# Nanobody substitutions at an interface with MIF

The target was macrophage migration inhibitory factor (MIF) from Bacillota.

Target sequence: MPICQLKTNYPMDAAAREALLLDTATTAAELLNKPLAAVMAMLDPCDMRMNGTDDTVFFAEFRYVLPPEFSKEKQAFLDRFADRMLALFRQHTGVDPHRIYMQFTEMARESAWKYTGKD

Starting nanobody, numbered sequentially along the chain: EVQLVESGGGVVQPGGSLRLSCAASGFTLSEYPMYWYRQAAGIERELIAYINTYGIKLYVDSVKGRFTISRDNSENTMYLQMNSLRAEDTGLYYCARVNVNRTRSNKDRDAHLHWGQGTLVTVSS

This is the structural model for those sequences.
């Protein structure tokens, strides 16, 4: 059920966008101990500014159910998550770390619907 | 100093095969995602193959099924095996890695990458 919403103003062709989405989903799956098939990653093209300039910026929101094994160390887990994503976003866009924002939005299990039918 | 040296280019007939090498120095190749780009005359460089640190590979449709990216960590070298070559595959082939120490403007696509010198592949009858 991990959901990754990405926004950047760095220009990328179709193959570069696919690489970014693949790496984001793979990294989120590993960090959350989820199968890759359970991760939804999306990239929204948009106009962006920070500090009065359109130099490269990157915003990501991650919606997830916190794995129970990390409940006693949630802050440490989120710091590791952010560190991995920082490296990945810089790898794909060269973005200055000071121009990256991430929002971590924990979901309750009952608020995280997915289809489970066989039909 | 980060260095990437491509080799293995040459002249080959349509349907032939070539294996390109990308020798890396100044860093451990397996710790970085790696890229293969090509550039035909009068066209911007295009990403054609990619391998992430998990070993997951991605190819553009025009080379899928014909090209295979791989790496040999003991030799710190990445490869591109090119089979069933076509005239349209003619161009300069570059390997690339992220340039981690630069802030990048959004004016130049792929400016976040560090490139080798390239190796020329010519497919002609």
């Amino acid at each position: 059920m991990p959901i990754c919403q990405l926004k950047t103003n760095y220009p990328m062709d179709a193959a570069a966008r696919e690489a970014l989405l693949l790496d984001t989903a793979t990294t989120a799956a590993e960090l959350l101990n989820k199968p890759l098939a359970a991760v939804m990653a999306m990239l929204d093209p948009c106009d962006m500014r920070m500090n009065g300039t359109d130099d490269t910026v990157f915003f990501a929101e991650f919606r997830y159910v916190l794995p129970p094994e990390f409940s006693k160390e949630k802050q440490a887990f989120l710091d590791r998550f952010a560190d991995r994503m920082l490296a990945l976003f810089r790898q794909h866009t060269g973005v200055d770390p000071h121009r990256i924002y991430m929002q971590f939005t924990e979901m309750a299990r009952e608020s995280a619907w997915k289809y489970t039918g066989k039909d | 100093e980060v260095q990437l040296v491509e080799s293995g280019g040459g002249v080959v007939q349509p349907g032939g095969s070539l294996r390109l090498s990308c020798a890396a120095s100044g860093f451990t190749l397996s710790e970085y995602p790696m890229y293969w780009y090509r550039q035909a005359a009068g066209i911007e460089r295009e990403l054609i193959a990619y391998i992430n640190t998990y070993g997951i590979k991605l190819y553009v449709d025009s080379v899928k099924g014909r090209f295979t990216i791989s790496r040999d960590n003991s030799e710190n070298t990445m490869y591109l095996q090119m089979n069933s070559l076509r005239a349209e595959d003619t161009g300069l082939y570059y390997c690339a890695r992220v340039n981690v120490n630069r802030t990048r403007s959004n004016k130049d696509r792929d400016a976040h990458l560090h490139w080798g010198q390239g190796t020329l592949v010519t497919v002609s009858s």

All structures and binding changes here were computed predictions, not experimental observations.

## CDR3 and CDR2 along MIF's loops and helices

The first candidate combined Val100Thr, Thr103Pro and Arg104Ser in CDR3 and was predicted to strengthen binding. Binder position 100, which had only grazed MIF's Arg90, now hydrogen-bonded to it through its own backbone, while position 103 still just brushed MIF's Gly94. Position 104 exchanged a backbone hydrogen bond to MIF's Thr56 for a bond to the backbone of MIF's Thr93, and binder Asp108 lost its bond to MIF's Tyr10. Serine may have fitted these loops better than the long arginine, though no substitution could be credited alone. This candidate became the baseline.

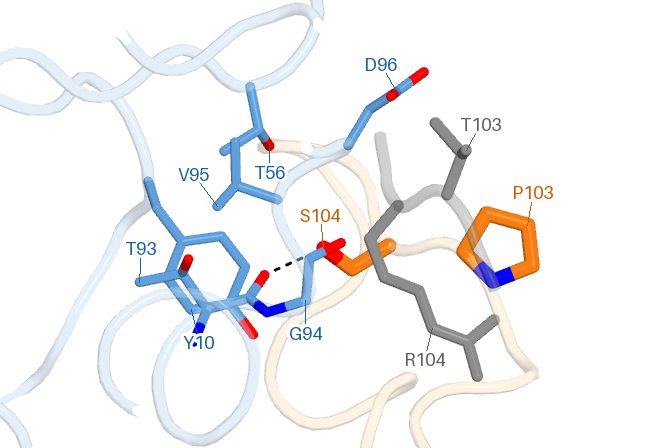
Arg104Ser and Thr103Pro near MIF's Thr56, Thr93 and Gly94, with old side chains gray, new ones orange and target residues blue. Each close-up shows one of several predicted models, with close polar atoms joined by dashes; the description keeps to bonds found in a majority of the models.

Tyr50His, Ser105Ala and Asn106Ser together weakened predicted binding sharply, leaving no reliable pose. Binder Tyr50 had rested against MIF's Ala19, Asp23 and His92, and binder Asn106 had hydrogen-bonded to MIF's Asp54 and Thr56, whereas position 105 had been peripheral. Histidine's smaller, more polar ring may have covered the helices less well.

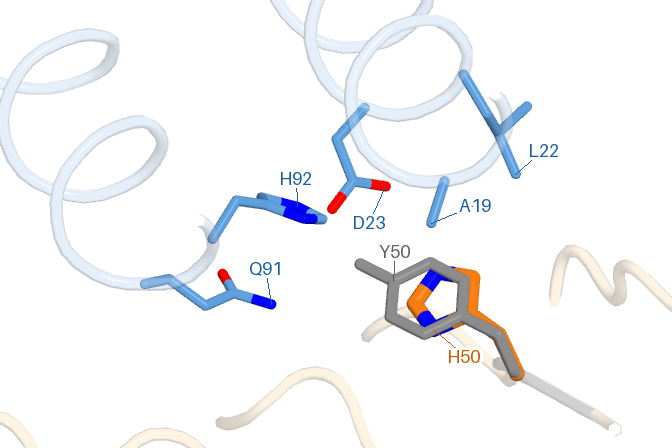
Tyr50His, overlaid on the baseline pose, near MIF's Ala19, Asp23 and His92.

Ile56Leu alone, in CDR2, was predicted to weaken binding. The isoleucine had made a hydrophobic contact with MIF's Leu22. Leucine offered the same bulk with different branching, but its placement was too uncertain to explain the loss.

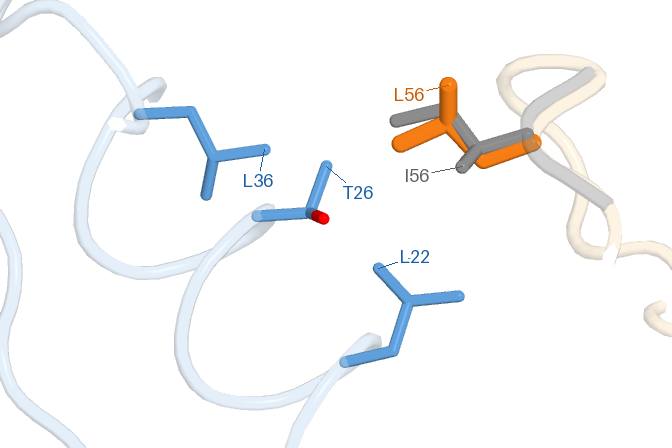
Ile56Leu beside MIF's Leu22, Thr26 and Leu36.

A candidate carrying Tyr35Gln, Thr100Tyr and Arg109His was expected to bind far more weakly, and it had no dependable pose. Binder Tyr35 and Thr100 had hydrogen-bonded to MIF's Gln91 and Arg90 respectively, while binder Arg109 had formed a salt bridge with MIF's Asp13. Histidine, shorter and mostly neutral, was probably a poor partner for that carboxylate.

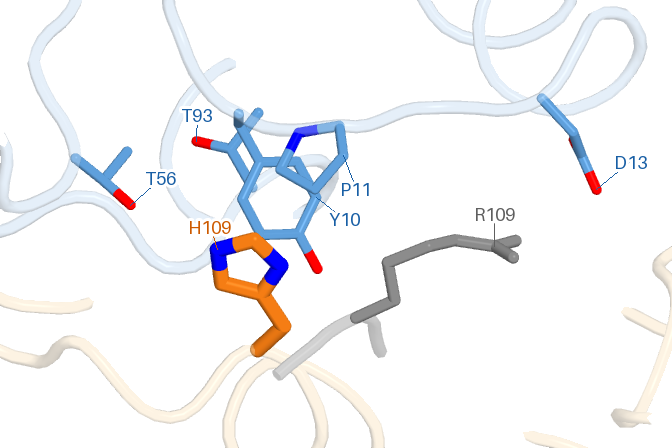
Arg109His, superimposed on the baseline pose, near MIF's Pro11 and Asp13.

## CDR1 and CDR3 around MIF's Gln91

Pro33Ile, Asn106Asp and Asp110Pro were predicted to weaken binding greatly. Pro33 in CDR1 had leaned on MIF's Gln91, and the backbone of binder Asp110 had hydrogen-bonded to MIF's Tyr10. The new arrangement was unresolved, but proline could have constrained CDR3, and aspartate at 106 could have repelled MIF's Asp54.

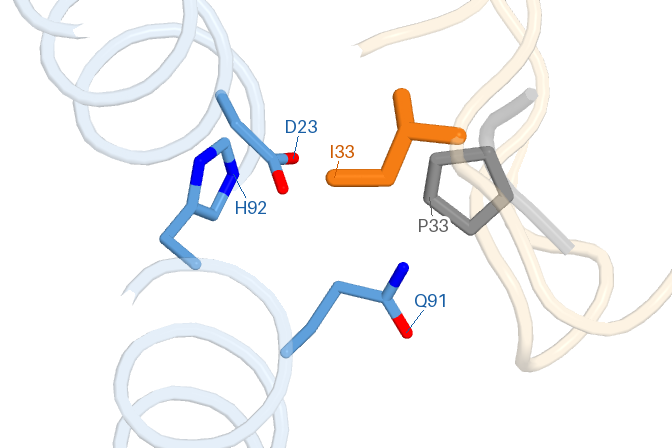
Pro33Ile near MIF's Asp23, Gln91 and His92.

With Pro33Arg alone, modelled binding became much weaker. A compact, rigid residue against MIF's Gln91 gave way to a long, charged one, and the nanobody could no longer be placed with confidence. This baseline apparently did not accommodate the change.

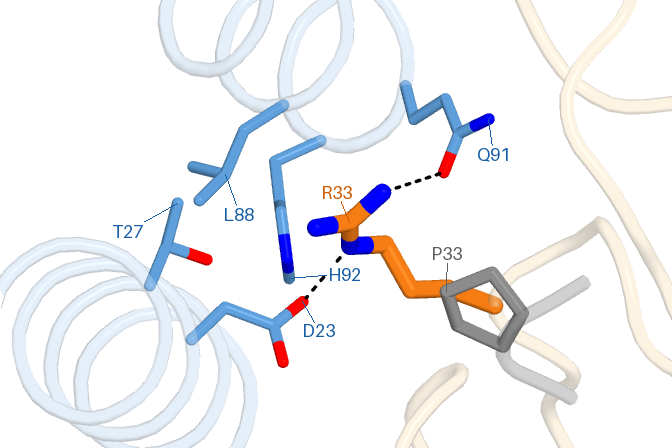
Pro33Arg near MIF's Asp23, Leu88 and Gln91.

Combining Leu58His, Ser105Asp and His112Leu severely weakened computed binding and left the pose in doubt. Binder Leu58 had lain against MIF's Glu18 and Leu22, and binder His112 had hydrogen-bonded to the backbone of MIF's Gln91 and His92. Added polarity at the first site, or a side chain unable to hydrogen-bond at the second, could have been costly.

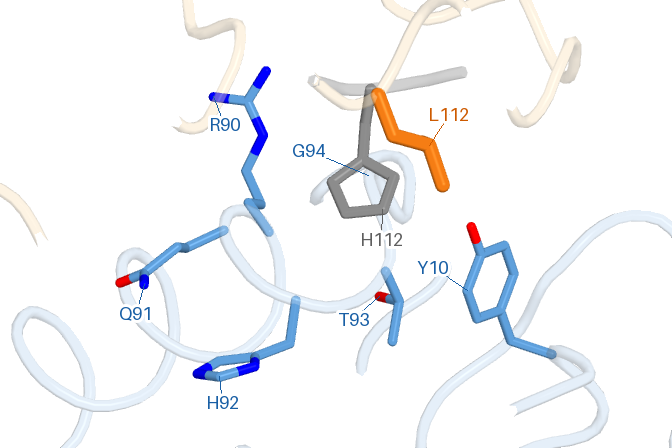
His112Leu, laid onto the baseline pose, beside MIF's Gln91, His92 and Thr93.

Glu31Asp in CDR1 was predicted to weaken binding markedly, and no trustworthy complex emerged. The glutamate had made no consistent contact with MIF and aspartate kept its charge, so the contacts did not explain this result.

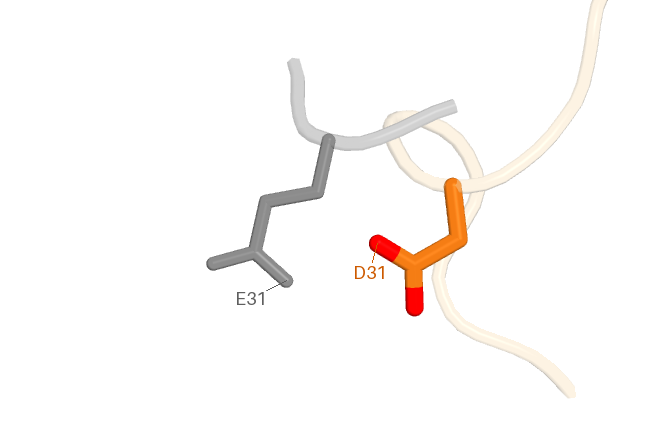
Glu31Asp, with no MIF residue close enough to be drawn.

Pro33Arg, Ile56Leu and His112Asn together were predicted to strengthen binding greatly. Where proline had simply touched MIF's Gln91, binder Arg33 also hydrogen-bonded to it through side chain and backbone, lay against MIF's Leu88 and formed a salt bridge with MIF's Asp23. Binder Leu56 kept the contact with MIF's Leu22 and added Asp23 and Thr26 on the same helix. Binder Asn112 rested on MIF's Tyr10, giving up histidine's bonds to the target backbone. Elsewhere, binder Glu31, Tyr32 and Tyr35 made new contacts with MIF's Gln91, while binder Tyr54 let go of MIF's Glu30 and Arg84.

Pro33Arg and Ile56Leu had each been unfavorable alone, so their effects depended on context. One possibility was that the smaller residue at 112 let CDR1 settle closer to the target. All three were carried into the new baseline.

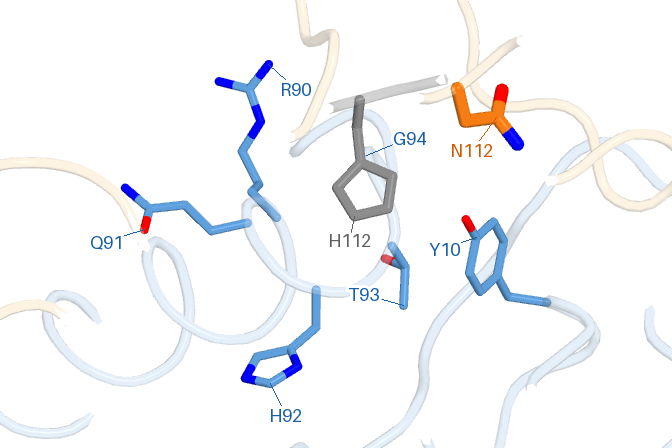
His112Asn near MIF's Tyr10, Gln91 and His92.

## The acidic sites at MIF's Asp54 and Asp23

Tyr54His, Ser105Leu and Asn106His weakened predicted binding. Binder Tyr54 had touched MIF's Thr26 and hydrogen-bonded to its Thr27, whereas histidine only skimmed MIF's Arg84. Binder Leu105 stayed peripheral and His106 preserved the bond to the backbone of MIF's Asp54, but binder Lys107 lost its salt bridge to that aspartate. Losses in either loop could have contributed.

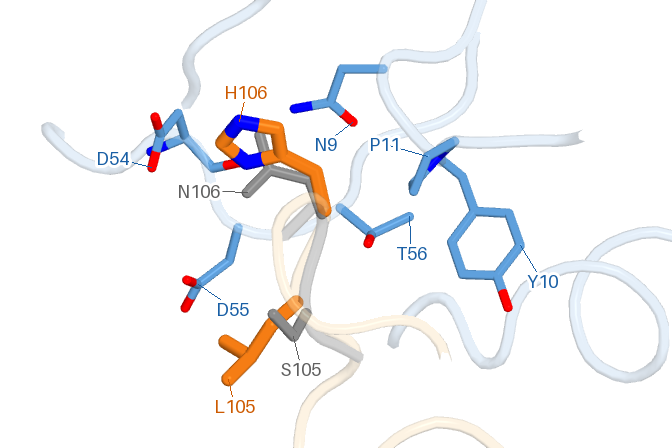
Asn106His and Ser105Leu near MIF's Asn9, Asp54 and Thr56.

For Tyr50Phe, Asn106Asp and Arg109Pro, the prediction was far weaker binding, without a settled pose. Phenylalanine lacked the hydroxyl with which binder Tyr50 could bond to MIF's Asp23 and His92. The other substitutions placed a negative charge by MIF's Asp54 and removed the salt-bridge partner of its Asp13, plausibly making CDR3 a poorer match for these acidic loops.

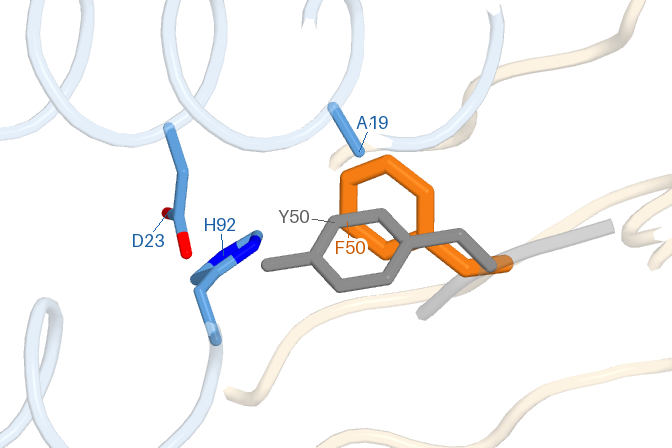
Tyr50Phe beside MIF's Ala19, Asp23 and His92.

The candidate with Arg33Pro, Thr100Val and Ser104Asn was modelled as a much weaker binder of uncertain orientation. Proline could not maintain the salt bridge to MIF's Asp23, and valine removed a hydroxyl near MIF's Arg90. Binder Ser104 had hydrogen-bonded to both Thr56 and Thr93 of MIF, in a space perhaps too tight for asparagine.

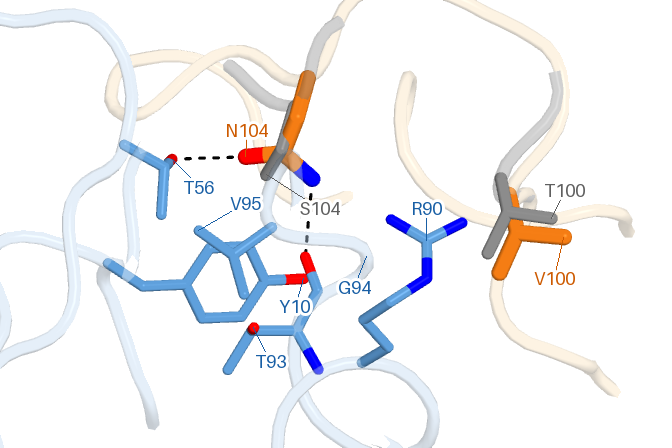
Ser104Asn and Thr100Val near MIF's Thr56, Arg90 and Thr93.

Arg33Tyr, Leu58Trp and Arg109His were predicted to weaken binding drastically. The arginines paired with MIF's Asp23 and Asp13 were both gone, and a bulky ring replaced the leucine against MIF's Glu18 and Leu22. Lost charge pairing and crowding were both plausible, with no credible structure to distinguish them.

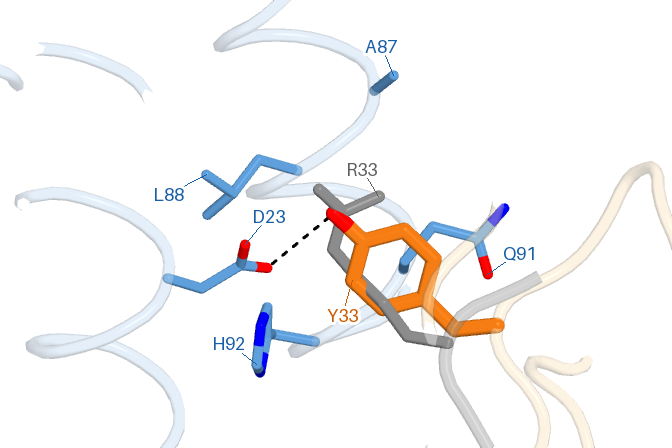
Arg33Tyr near MIF's Asp23, Leu88 and Gln91.

## CDR1 and CDR2 across the helices

On its own, Tyr50His greatly weakened computed binding and left the complex ill-defined. The tyrosine had spanned MIF's Ala19, Asp23 and His92, hydrogen-bonding to the latter two. Since histidine could also form hydrogen bonds, the result suggested a need for a larger or less polar ring.

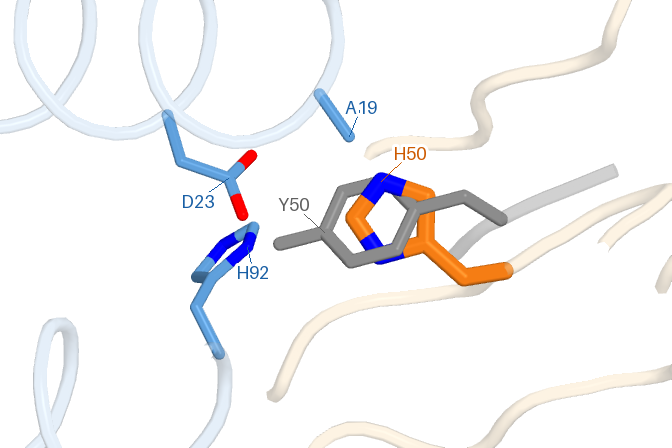
Tyr50His beside MIF's Ala19, Asp23 and His92.

Arg33Pro, Asn101Glu and Asn106Ser were expected to weaken binding. Binder position 101 had no lasting target contact before or after, and Ser106 reproduced asparagine's contacts with MIF's Asn9 and Asp54. Binder Pro33, however, merely rested on MIF's Gln91, and binder Tyr35 lost its bond to that residue's backbone. Binder Leu56 also withdrew from MIF's Asp23, while binder Tyr54 and Val98 found new partners. Losing the arginine's network seemed the likeliest cause.

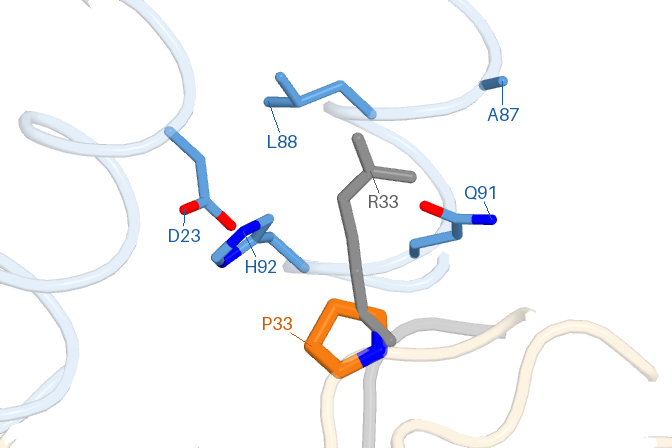
Arg33Pro near MIF's Asp23, Leu88 and Gln91.

With Arg33Gln, Asn52Ser and Lys107Asn, predicted binding fell steeply and no convincing pose remained. Binder Arg33 and Asn52 had both engaged MIF's Asp23, and binder Lys107 had paired with MIF's Asp54. Neutral amides could not replace the salt bridges, and serine may have been too short to keep asparagine's hydrogen bond.

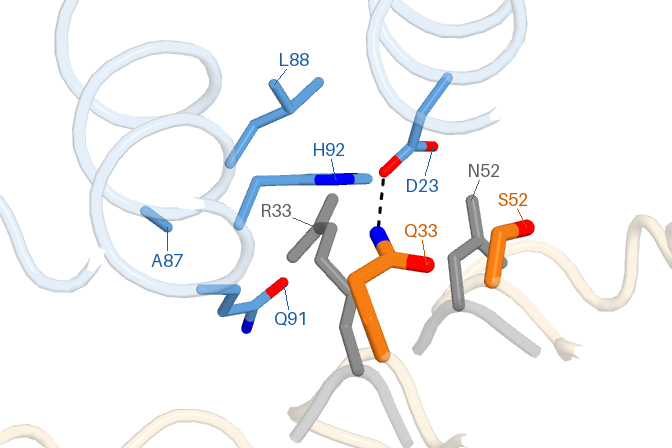
Arg33Gln and Asn52Ser near MIF's Asp23 and Gln91.

Glu31Tyr, Asn106Arg and Asn112Leu were predicted to weaken binding substantially. The backbone of binder Glu31 had bonded to MIF's Gln91, while binder Asn106 and Asn112 had sat against MIF's Asn9 and Tyr10 respectively. Bulkier or greasier replacements may have disturbed these sites, although their contacts could not be established.

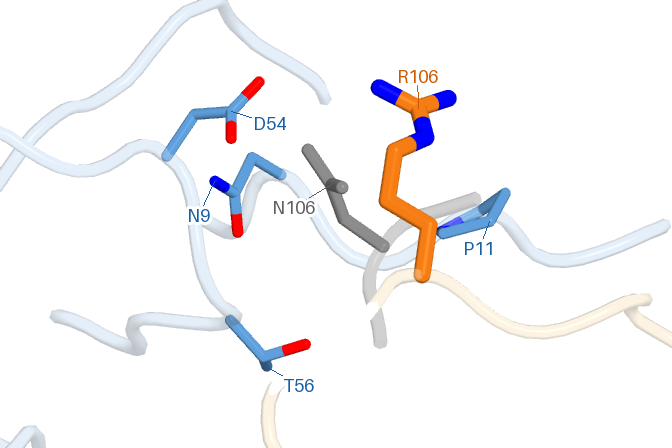
Asn106Arg near MIF's Asn9, Pro11 and Asp54.

Tyr50Phe alone was predicted to strengthen binding and was kept. The ring still covered MIF's Ala19, Asp23 and His92, although its hydrogen bonds were gone. Those bonds may not have repaid the cost of burying a hydroxyl, especially with binder Arg33 and Asn52 already engaging the aspartate. The earlier loss with Tyr50Phe therefore probably involved its companions, Asn106Asp and Arg109Pro.

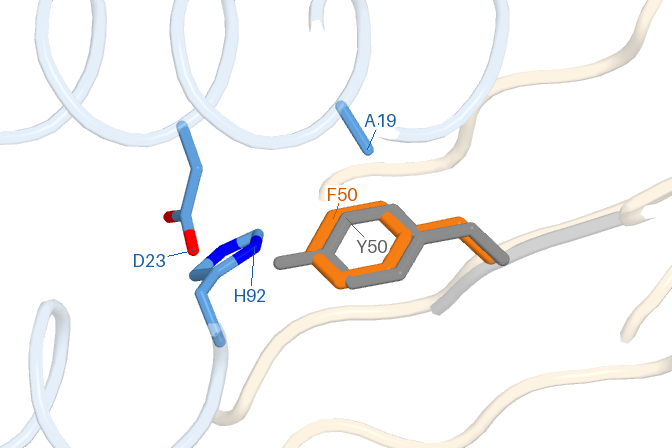
Tyr50Phe with MIF's Ala19, Asp23 and His92.

## The whole interface

That last candidate was the best overall, predicted to bind far more strongly than the starting nanobody. It carried Pro33Arg, Tyr50Phe, Ile56Leu, Val100Thr, Thr103Pro, Arg104Ser and His112Asn.

Final sequence: EVQLVESGGGVVQPGGSLRLSCAASGFTLSEYRMYWYRQAAGIERELIAFINTYGLKLYVDSVKGRFTISRDNSENTMYLQMNSLRAEDTGLYYCARVNTNRPSSNKDRDANLHWGQGTLVTVSS

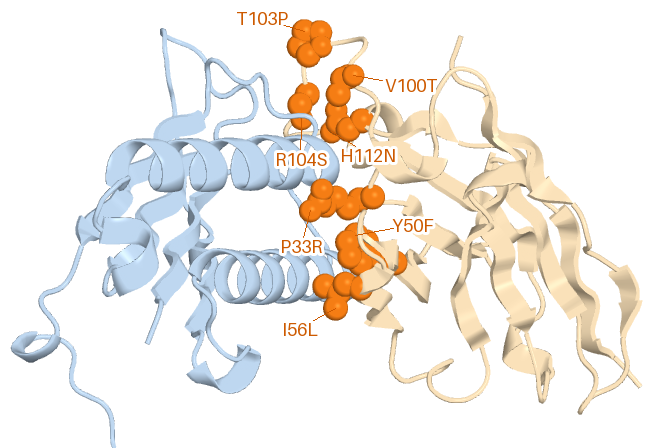
The final complex, with MIF pale blue, the nanobody pale orange and side chains that differ from the start as orange spheres.

On MIF's helices, the predictions favored arginine at binder position 33, linking the target's Asp23 and Gln91, but only in company with binder Leu56 and Asn112. They also favored a nonpolar aromatic ring at 50, with leucines at 56 and 58 against MIF's Leu22 and asparagine at 52 beside its Asp23. Along MIF's loops, the preferred design had small polar residues at binder positions 100, 104 and 106, and positive charges at 107 and 109 facing the target's Asp54 and Asp13.

The clearest substitutions to avoid were Tyr50His and, for unexplained reasons, Glu31Asp. Removing the positive charges, adding aspartate at 106 or placing leucine at 112 also accompanied weaker predicted binding, although these changes were tried only in combinations.